# Substitutions in a minibinder against a Bosea DUF6894 protein

The target was the DUF6894 domain-containing protein from Bosea.

Target sequence: MPTYNVRMDVGEGPDGGEPMEFSDASAARRDAQIAMTEMARDHIPGKRKAHLAVEIDDDRGAAIYRAKLEFSGYDGEEPETDPEQQLPNGPRE

Starting minibinder sequence: SLSPAELRRMFPSMVRAARRAYGPEDGEAERRIREAEEAFARAGDDVEAQKRVAREFALRMLKPNPIVQQDFLKRLA

Predicted complex (target, then binder):
């Protein structure tokens, strides 16, 4: 079975990756989608924010799949943006 | 470091993932899951025994979902 390189980020930045075998790119993609749901169930409870990501490359290093999930929740209304987080030197939206 | 309470929360999540991967009709998988649950219960509050059972379970039973498997193995390290 072909080997793919899979990197995960569960909120602490991307890891170094692991080789994993899948029958083809579609199987790798489907497993990443399943994993995103499992990781969300385990990593979101108790947090106001969560960032989860999976990156899959083939054995030549070519990107075949990227998935990202961003979660944020608030008690009541969405909090005001912290003024310190709005840096004047970067692009403004 | 993981506590016994954290491991008691994590291990059922691992079991749920394994059950999703194999399906309800896989009698061998269900037997192995129940054996691991019994071994985990026998560990009591012995964190090293709990981790050993959980790590072996992840290696054996989470193979169908390698990405989920790796996430649990990193948490157990």
């Amino acid at each position: 079975m072909p080997t793919y390189n899979v990197r995960m980020d569960v909120g602490e930045g991307p890891d170094g990756g692991e080789p994993m075998e899948f029958s083809d790119a579609s199987a790798a993609r489907r497993d990443a989608q399943i994993a995103m749901t499992e990781m969300a169930r385990d990593h979101i409870p108790g947090k106001r924010k969560a960032h989860l990501a999976v990156e899959i490359d083939d054995d030549r290093g070519a990107a075949i799949y990227r998935a990202k999930l961003e979660f944020s929740g608030y008690d009541g209304e969405e909090p005001e943006t912290d003024p310190e987080q709005q840096l004047p030197n970067g692009p403004r939206e | 470091s993981l506590s016994p309470a954290e491991l008691r929360r994590m291990f059922p999540s691992m079991v749920r993932a394994a059950r999703r991967a194999y399906g309800p009709e896989d009698g061998e998988a269900e037997r192995r899951i129940r054996e691991a649950e019994e071994a985990f219960a026998r560990a009591g509050d012995d964190v090293e025994a709990q981790k050993r059972v959980a790590r072996e379970f992840a290696l054996r039973m989470l193979k169908p979902n390698p990405i989920v498997q790796q996430d649990f193995l990193k948490r157990l390290a």

All structures and binding changes were computed rather than measured, and reflect how a predictive model judged each variant's interface.

## Round 1

The binder received methionine in place of Phe72, a helix 4 residue that only grazed target Asp42. Predicted binding was weaker, and the starting design remained the parent sequence. Methionine made the same marginal contact, so the interface contacts did not explain the loss.

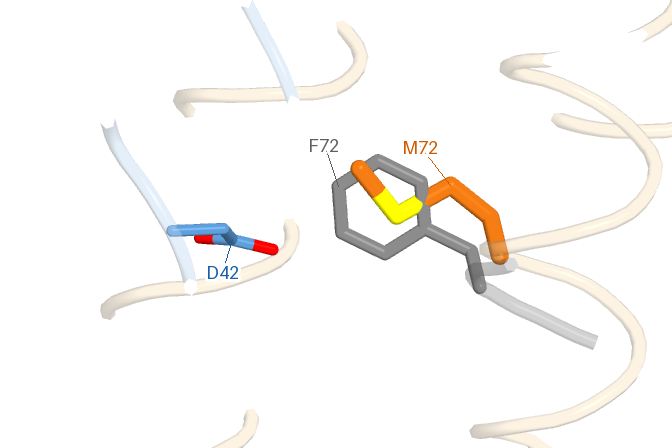
Methionine (orange) in place of binder Phe72 (gray), with target Asp42 in blue. The close-ups each come from a single predicted structure, whose polar contacts are dashed; some don't hold up in repeat predictions, and the text doesn't count them.

## Round 2

Histidine in place of Ser13 (helix 1) was combined with lysine in place of Ile67 (helix 4). Ser13 had hydrogen-bonded to target Asp42, while Ile67 had nestled among target Val6, Met8, Met20, Ala32, Ala35 and Val54. The variant was predicted to bind far worse and was dropped. No reliable binding geometry emerged. Burying a charge in a hydrophobic pocket was a plausible cause, although the substitutions were not tested separately.

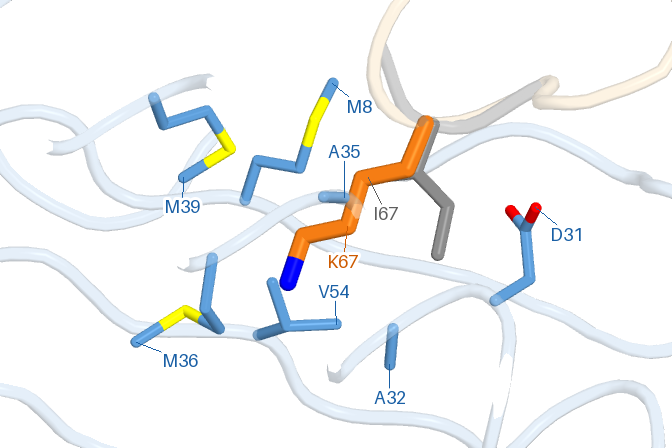
Lysine in place of binder Ile67, overlaid on the parent pose near target Met8, Ala32, Ala35 and Val54.

## Round 3

Tryptophan was introduced in place of binder Ile67, the occupant of that hydrophobic pocket. The modelled interaction became much weaker, and the parent sequence was kept. The binder could not be placed with confidence, suggesting that the pocket could not accommodate a bulky indole ring.

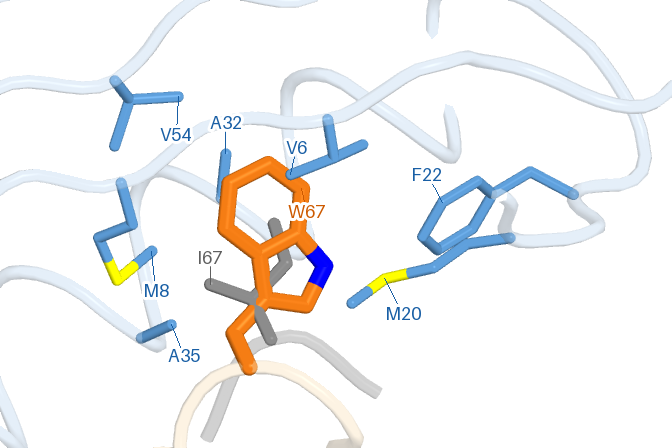
Tryptophan in place of binder Ile67, among target Val6, Met8, Met20 and Phe22.

## Round 4

Helix 1 received glutamine in place of Arg16 and tyrosine in place of Arg20. Arg16 had rested against the like-charged target Arg41, and Arg20 had formed a salt bridge with target Glu38. The pair greatly underperformed in silico and was discarded. No dependable pose was obtained. Losing positive charge near Glu38 may have outweighed any relief of repulsion from Arg41.

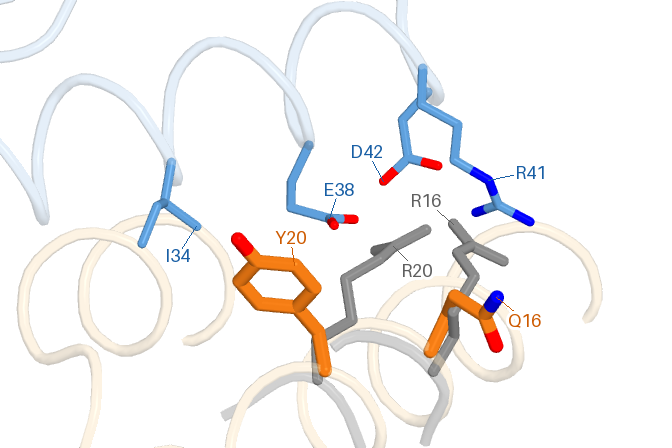
Glutamine and tyrosine in place of binder Arg16 and Arg20, near target Ile34, Glu38 and Arg41.

## Round 5

Methionine was tried in place of Asp71 on helix 4, where aspartate had touched target Met39 and hydrogen-bonded to target His43. Predicted binding was stronger, and the variant became the parent sequence. Met71 lay against target Met8, Val10, Ala35 and Met39, a nonpolar patch that probably suited it better than a carboxylate. Elsewhere, binder Arg16 gained a salt bridge to target Glu38, while binder Ser13 lost its hydrogen bond.

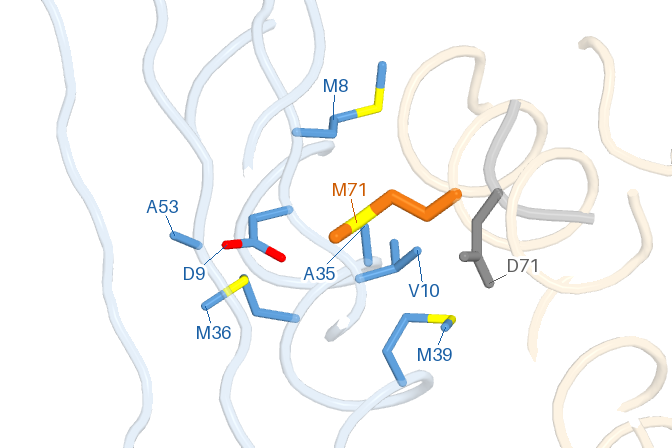
Methionine in place of binder Asp71, with target Met8, Val10, Ala35 and Met39.

## Round 6

This round placed asparagine in place of Arg75, a helix 4 residue that had leaned on target His43 and hydrogen-bonded to it. Predicted binding was essentially unchanged, and arginine stayed. Asparagine preserved the hydrogen bond, which may explain why the shorter, neutral side chain was tolerated.

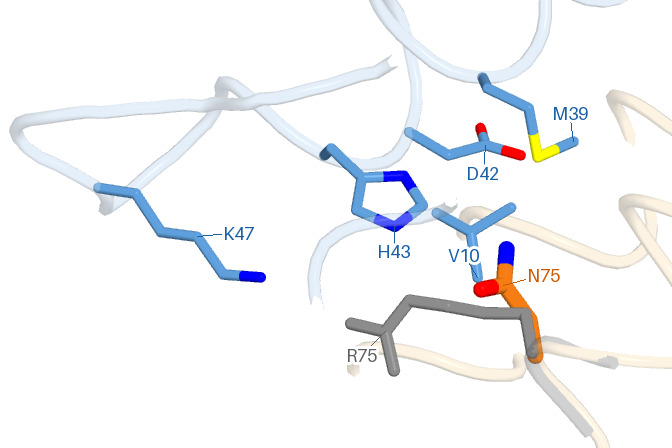
Asparagine in place of binder Arg75, near target Asp42 and His43.

## Round 7

Leucine was tested in place of binder Met71, which had spanned target Met8, Val10, Ala35 and Met39. The substitution was computed to be unfavorable and was not kept. Leucine retained Met8 and Met39 but missed Val10 and Ala35. Hydrophobicity alone therefore seemed insufficient, with the branched side chain apparently lacking methionine's reach.

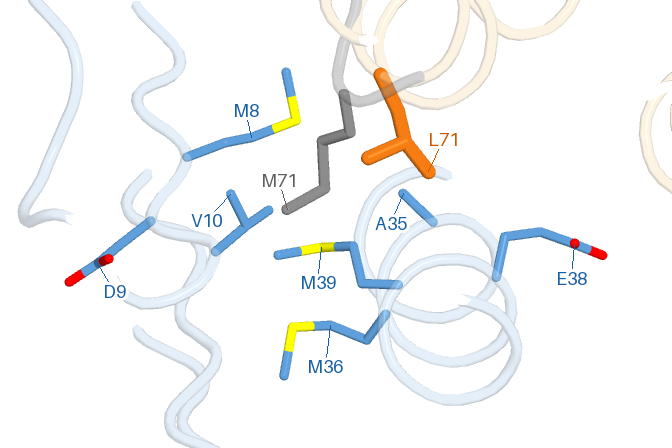
Leucine in place of binder Met71, with target Met8, Val10, Ala35 and Met39.

## Round 8

Helix 4 received isoleucine in place of Lys74, which had touched target Met8 and formed salt bridges with target Asp15 and Glu18. The modelled interaction stayed about as strong, and the parent sequence was retained. Isoleucine settled against target Met8 and Val10, so nonpolar contact may have offset the lost charge pairs.

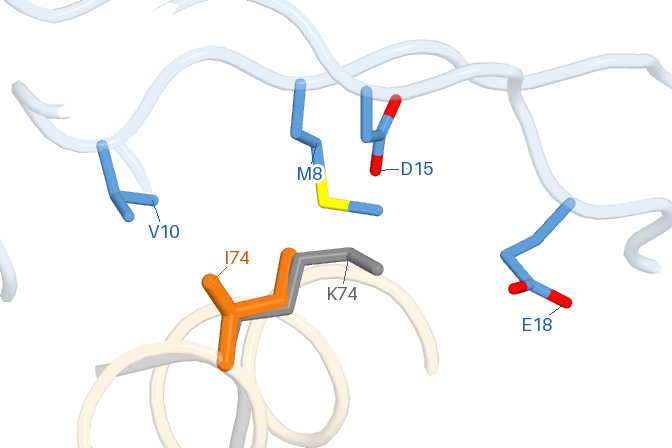
Isoleucine in place of binder Lys74, with target Met8, Val10, Asp15 and Glu18.

## Round 9

Lysine was introduced in place of Arg9, a helix 1 residue resting on target Pro45. The variant performed comparably in silico and was not adopted. Lysine only skimmed target Asp42 and Pro45, suggesting that the arginine's contact had contributed little.

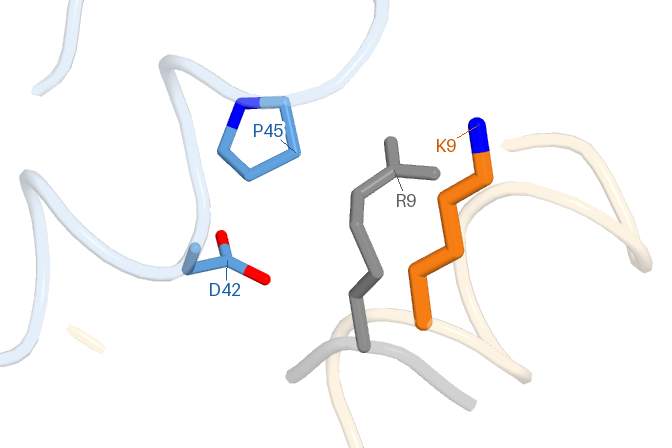
Lysine in place of binder Arg9, beside target Asp42 and Pro45.

## Round 10

Alanine in place of Pro12 (helix 1) was paired with leucine in place of Val68 (helix 4). Pro12 had made no persistent target contact, whereas Val68 had touched target Ile34 and Ala35. The variant outperformed the parent sequence in silico, and both substitutions were carried forward. Leu68 lay along target Ala35, Glu38 and Met39, while Ala12 still lacked a lasting contact. Leucine may have fitted the target helix better, or removing proline may have steadied binder helix 1; this round could not distinguish the two.

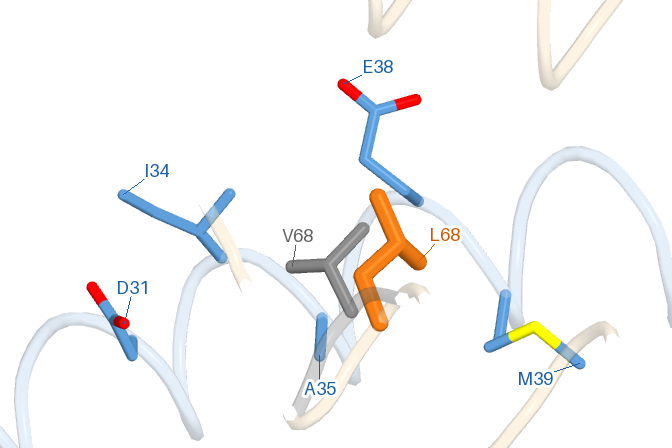
Leucine in place of binder Val68, with target Ile34, Ala35, Glu38 and Met39.

## Round 11

Valine in place of Leu68 and aspartate in place of Met71 restored the binder's starting residues at positions that had both contacted target Ala35 and Met39. The modelled interaction weakened, so the parent sequence stood. Asp71 regained its hydrogen bond to target His43, but it gave up most of the nonpolar patch and sat near the negative charge of target Asp42. Val68 did not reach Met39. Polar bonding apparently failed to compensate for the lost packing.

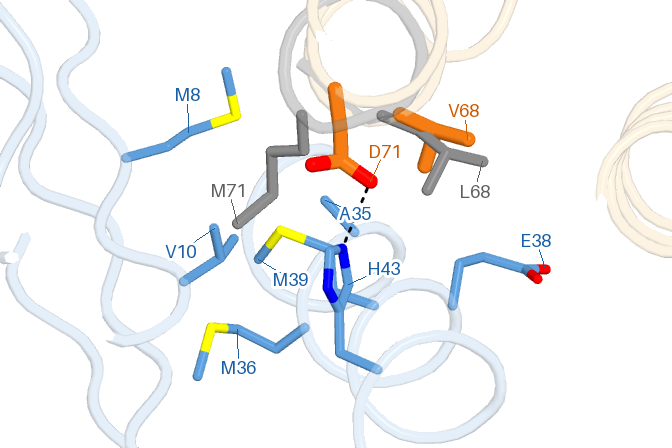
Valine and aspartate in place of binder Leu68 and Met71, near target Ala35, Met39 and His43.

## Round 12

The binder received tyrosine in place of Asn65, in the loop before helix 4, and glutamine in place of Arg75. Asn65 had hydrogen-bonded to the backbone of target Asp31. Arg75 had touched target Val10, Met39 and His43 and formed a salt bridge with target Asp42. Predicted binding hardly moved, and neither substitution was kept. Tyr65 met target Ile34, and Gln75 maintained a hydrogen bond to His43 without the salt bridge. The substitutions could have been individually neutral or could have cancelled.

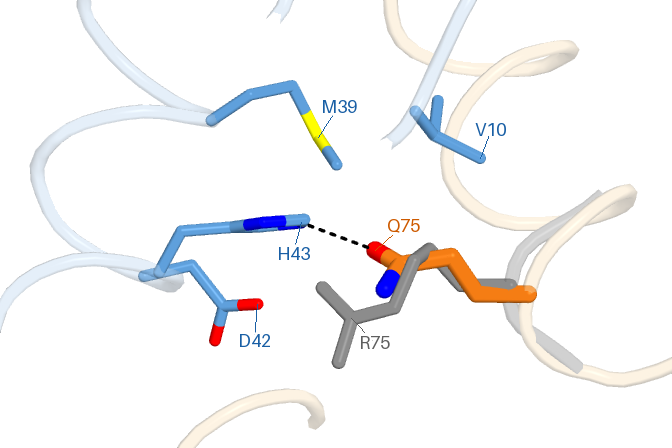
Glutamine in place of binder Arg75, with target Val10, Met39, Asp42 and His43.

## Round 13

Asparagine was tried in place of both Met71 and Lys74, the binder residues that had covered the nonpolar patch and paired with target Asp15 and Glu18, respectively. The variant was predicted to bind worse and was set aside. Asn71 reached only target Met8 and Met39, and Asn74 held no stable contact. Short polar side chains probably left this surface poorly covered, though each one's share was unresolved.

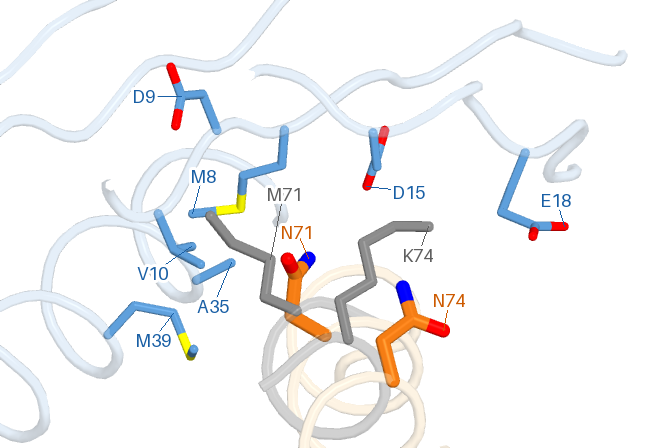
Asparagines in place of binder Met71 and Lys74, near target Met8, Asp15, Glu18 and Met39.

## Round 14

Isoleucine in place of Arg9 accompanied arginine in place of Met71. Binder Arg9 had touched target Pro45, and Met71 had occupied the nonpolar patch. The combination was computed to be highly unfavorable and was rejected. Ile9 contacted target Asp42 and Pro45, while Arg71 formed a salt bridge with target Asp15 but lost target Ala35. A charged group on hydrophobic surface was the likelier cause, although it was not isolated.

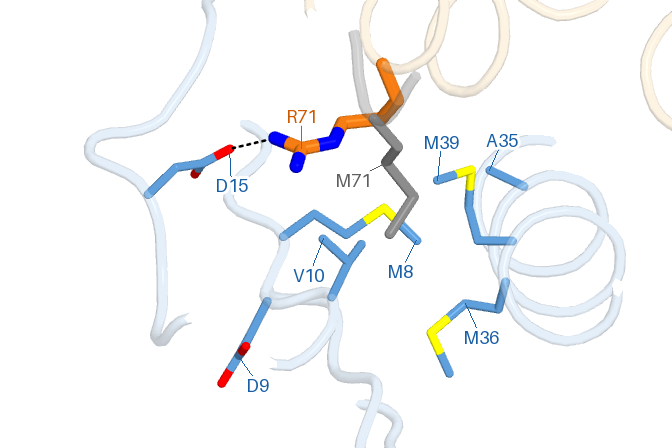
Arginine in place of binder Met71, with target Met8, Val10, Asp15 and Met39.

## Round 15

Alanine was tested in place of binder Ile67, then surrounded by target Val6, Met8, Met20, Phe22, Asp31, Ala32 and Ala35. Predicted binding was far weaker, and isoleucine was retained. Alanine packed only against Met20, with a backbone hydrogen bond to Asp31. Taken with the tryptophan result, this suggested a pocket that had to be filled without being crowded.

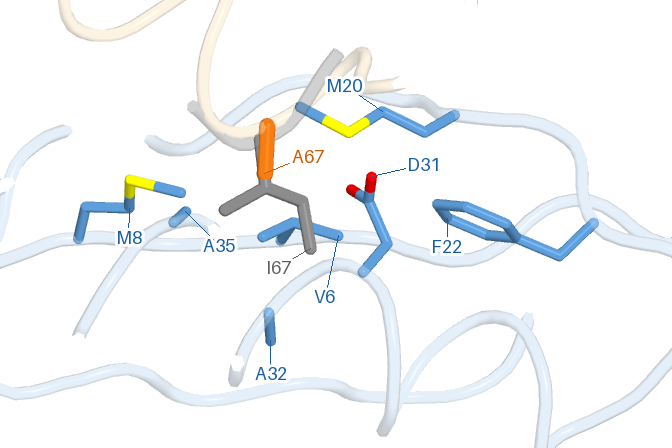
Alanine in place of binder Ile67, among target Val6, Met8, Met20, Phe22 and Asp31.

## Round 16

Arginine in place of Met10 (helix 1) was combined with phenylalanine in place of Met71. Binder Met10 had engaged target Asp42 through packing and a backbone hydrogen bond, and Met71 had lain across the nonpolar patch. The variant underperformed in silico and was dropped. Arg10 formed a salt bridge with Asp42, while Phe71 touched target Val10, Met39 and Asp42 but missed Met8 and Ala35. The rigid ring may have fitted less well, though a cost from Arg10 could not be excluded.

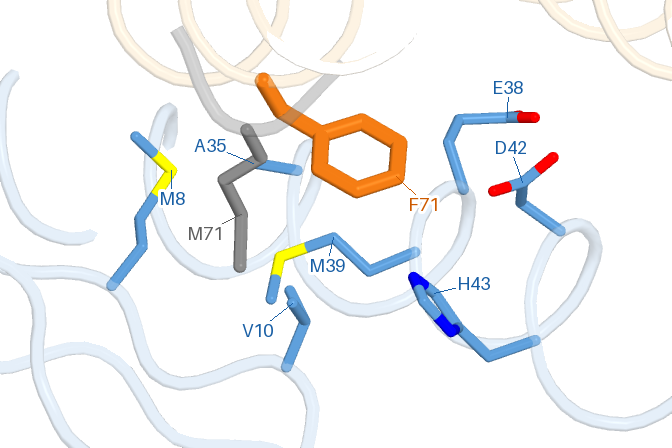
Phenylalanine in place of binder Met71, with target Met8, Val10, Ala35, Met39 and Asp42.

## Round 17

Aspartate in place of binder Arg9 reversed the charge of the residue that had rested on target Pro45. The substitution was computed to be roughly neutral and was not carried forward. Asp9 merely brushed target Asp42. As with lysine, the position appeared too peripheral to matter much.

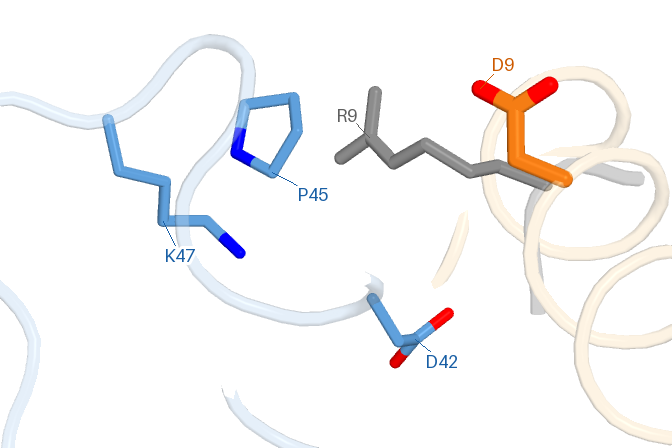
Aspartate in place of binder Arg9, near target Asp42, Pro45 and Lys47.

## Round 18

The binder loop received phenylalanine in place of Asn65, which had lain against target Asp31 and hydrogen-bonded to its backbone. The variant was predicted to bind far better and became the parent sequence. Phe65 itself scarcely reached Asp31, so its own contacts did not explain the gain. However, the pose shifted: binder Ser13 hydrogen-bonded to target Glu38, and binder Arg20 exchanged its Glu38 salt bridge for contact with target Ile34 and a backbone hydrogen bond to target Arg30. The benefit may have come from this reseating.

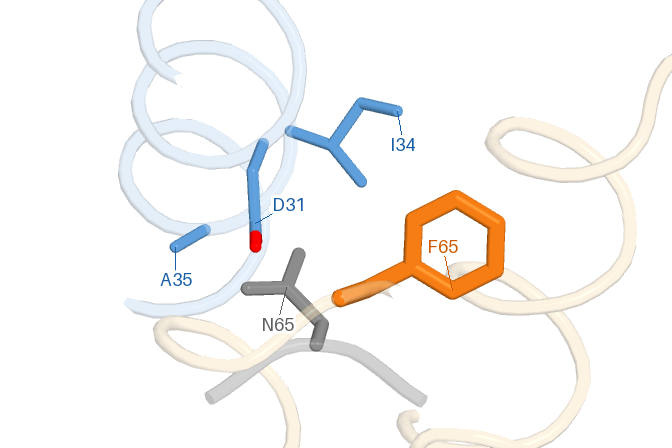
Phenylalanine in place of binder Asn65, with target Asp31, Ile34 and Ala35.

## Final design

The round 18 variant was the best overall and was predicted to bind far better than the starting design, with a confidently modelled interface. It carried alanine in place of Pro12, phenylalanine in place of Asn65, leucine in place of Val68 and methionine in place of Asp71.

Final sequence: SLSPAELRRMFASMVRAARRAYGPEDGEAERRIREAEEAFARAGDDVEAQKRVAREFALRMLKPFPILQQMFLKRLA

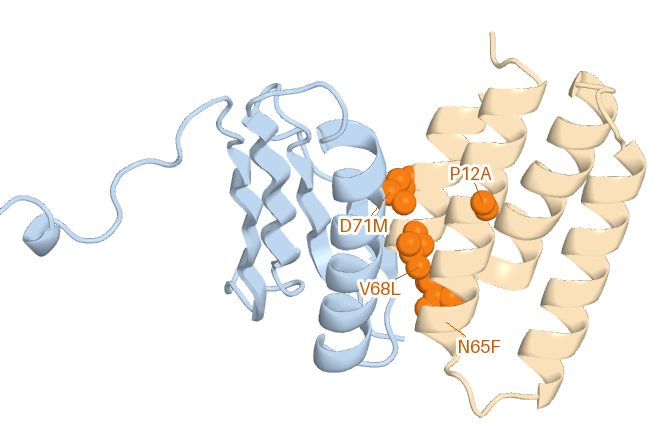
The final complex, with the target in pale blue, the binder in pale orange and side chains that differ from the start as orange spheres.

## What the predictions favored

The predictions favored a closely fitted hydrophobic face on binder helix 4. Position 67 called for a medium-sized nonpolar side chain, here isoleucine, in the pocket lined by target Val6, Met8, Met20 and Phe22. Position 71 did best with flexible methionine, the only residue tried there that reached target Ala35 as well as Met39. Leucine at 68 was favored along the target helix, although its benefit was not separated from that of alanine at 12. Phenylalanine at loop position 65 gave a large predicted gain, possibly indirectly; tyrosine, tested only alongside another substitution, did not.

Polar contacts bordered this core in the final model. Binder Ser13 and Arg16 engaged target Glu38, binder Arg20 and Ala21 made backbone hydrogen bonds with target Arg30, and binder Arg75 paired with target Asp42. Binder positions 9, 74 and 75 tolerated the single substitutions tried.

The predictions argued against shrinking or greatly enlarging binder residue 67, placing charged or short polar groups on the target's nonpolar surface, exchanging binder Phe72 for methionine, and replacing binder Arg16 and Arg20 together.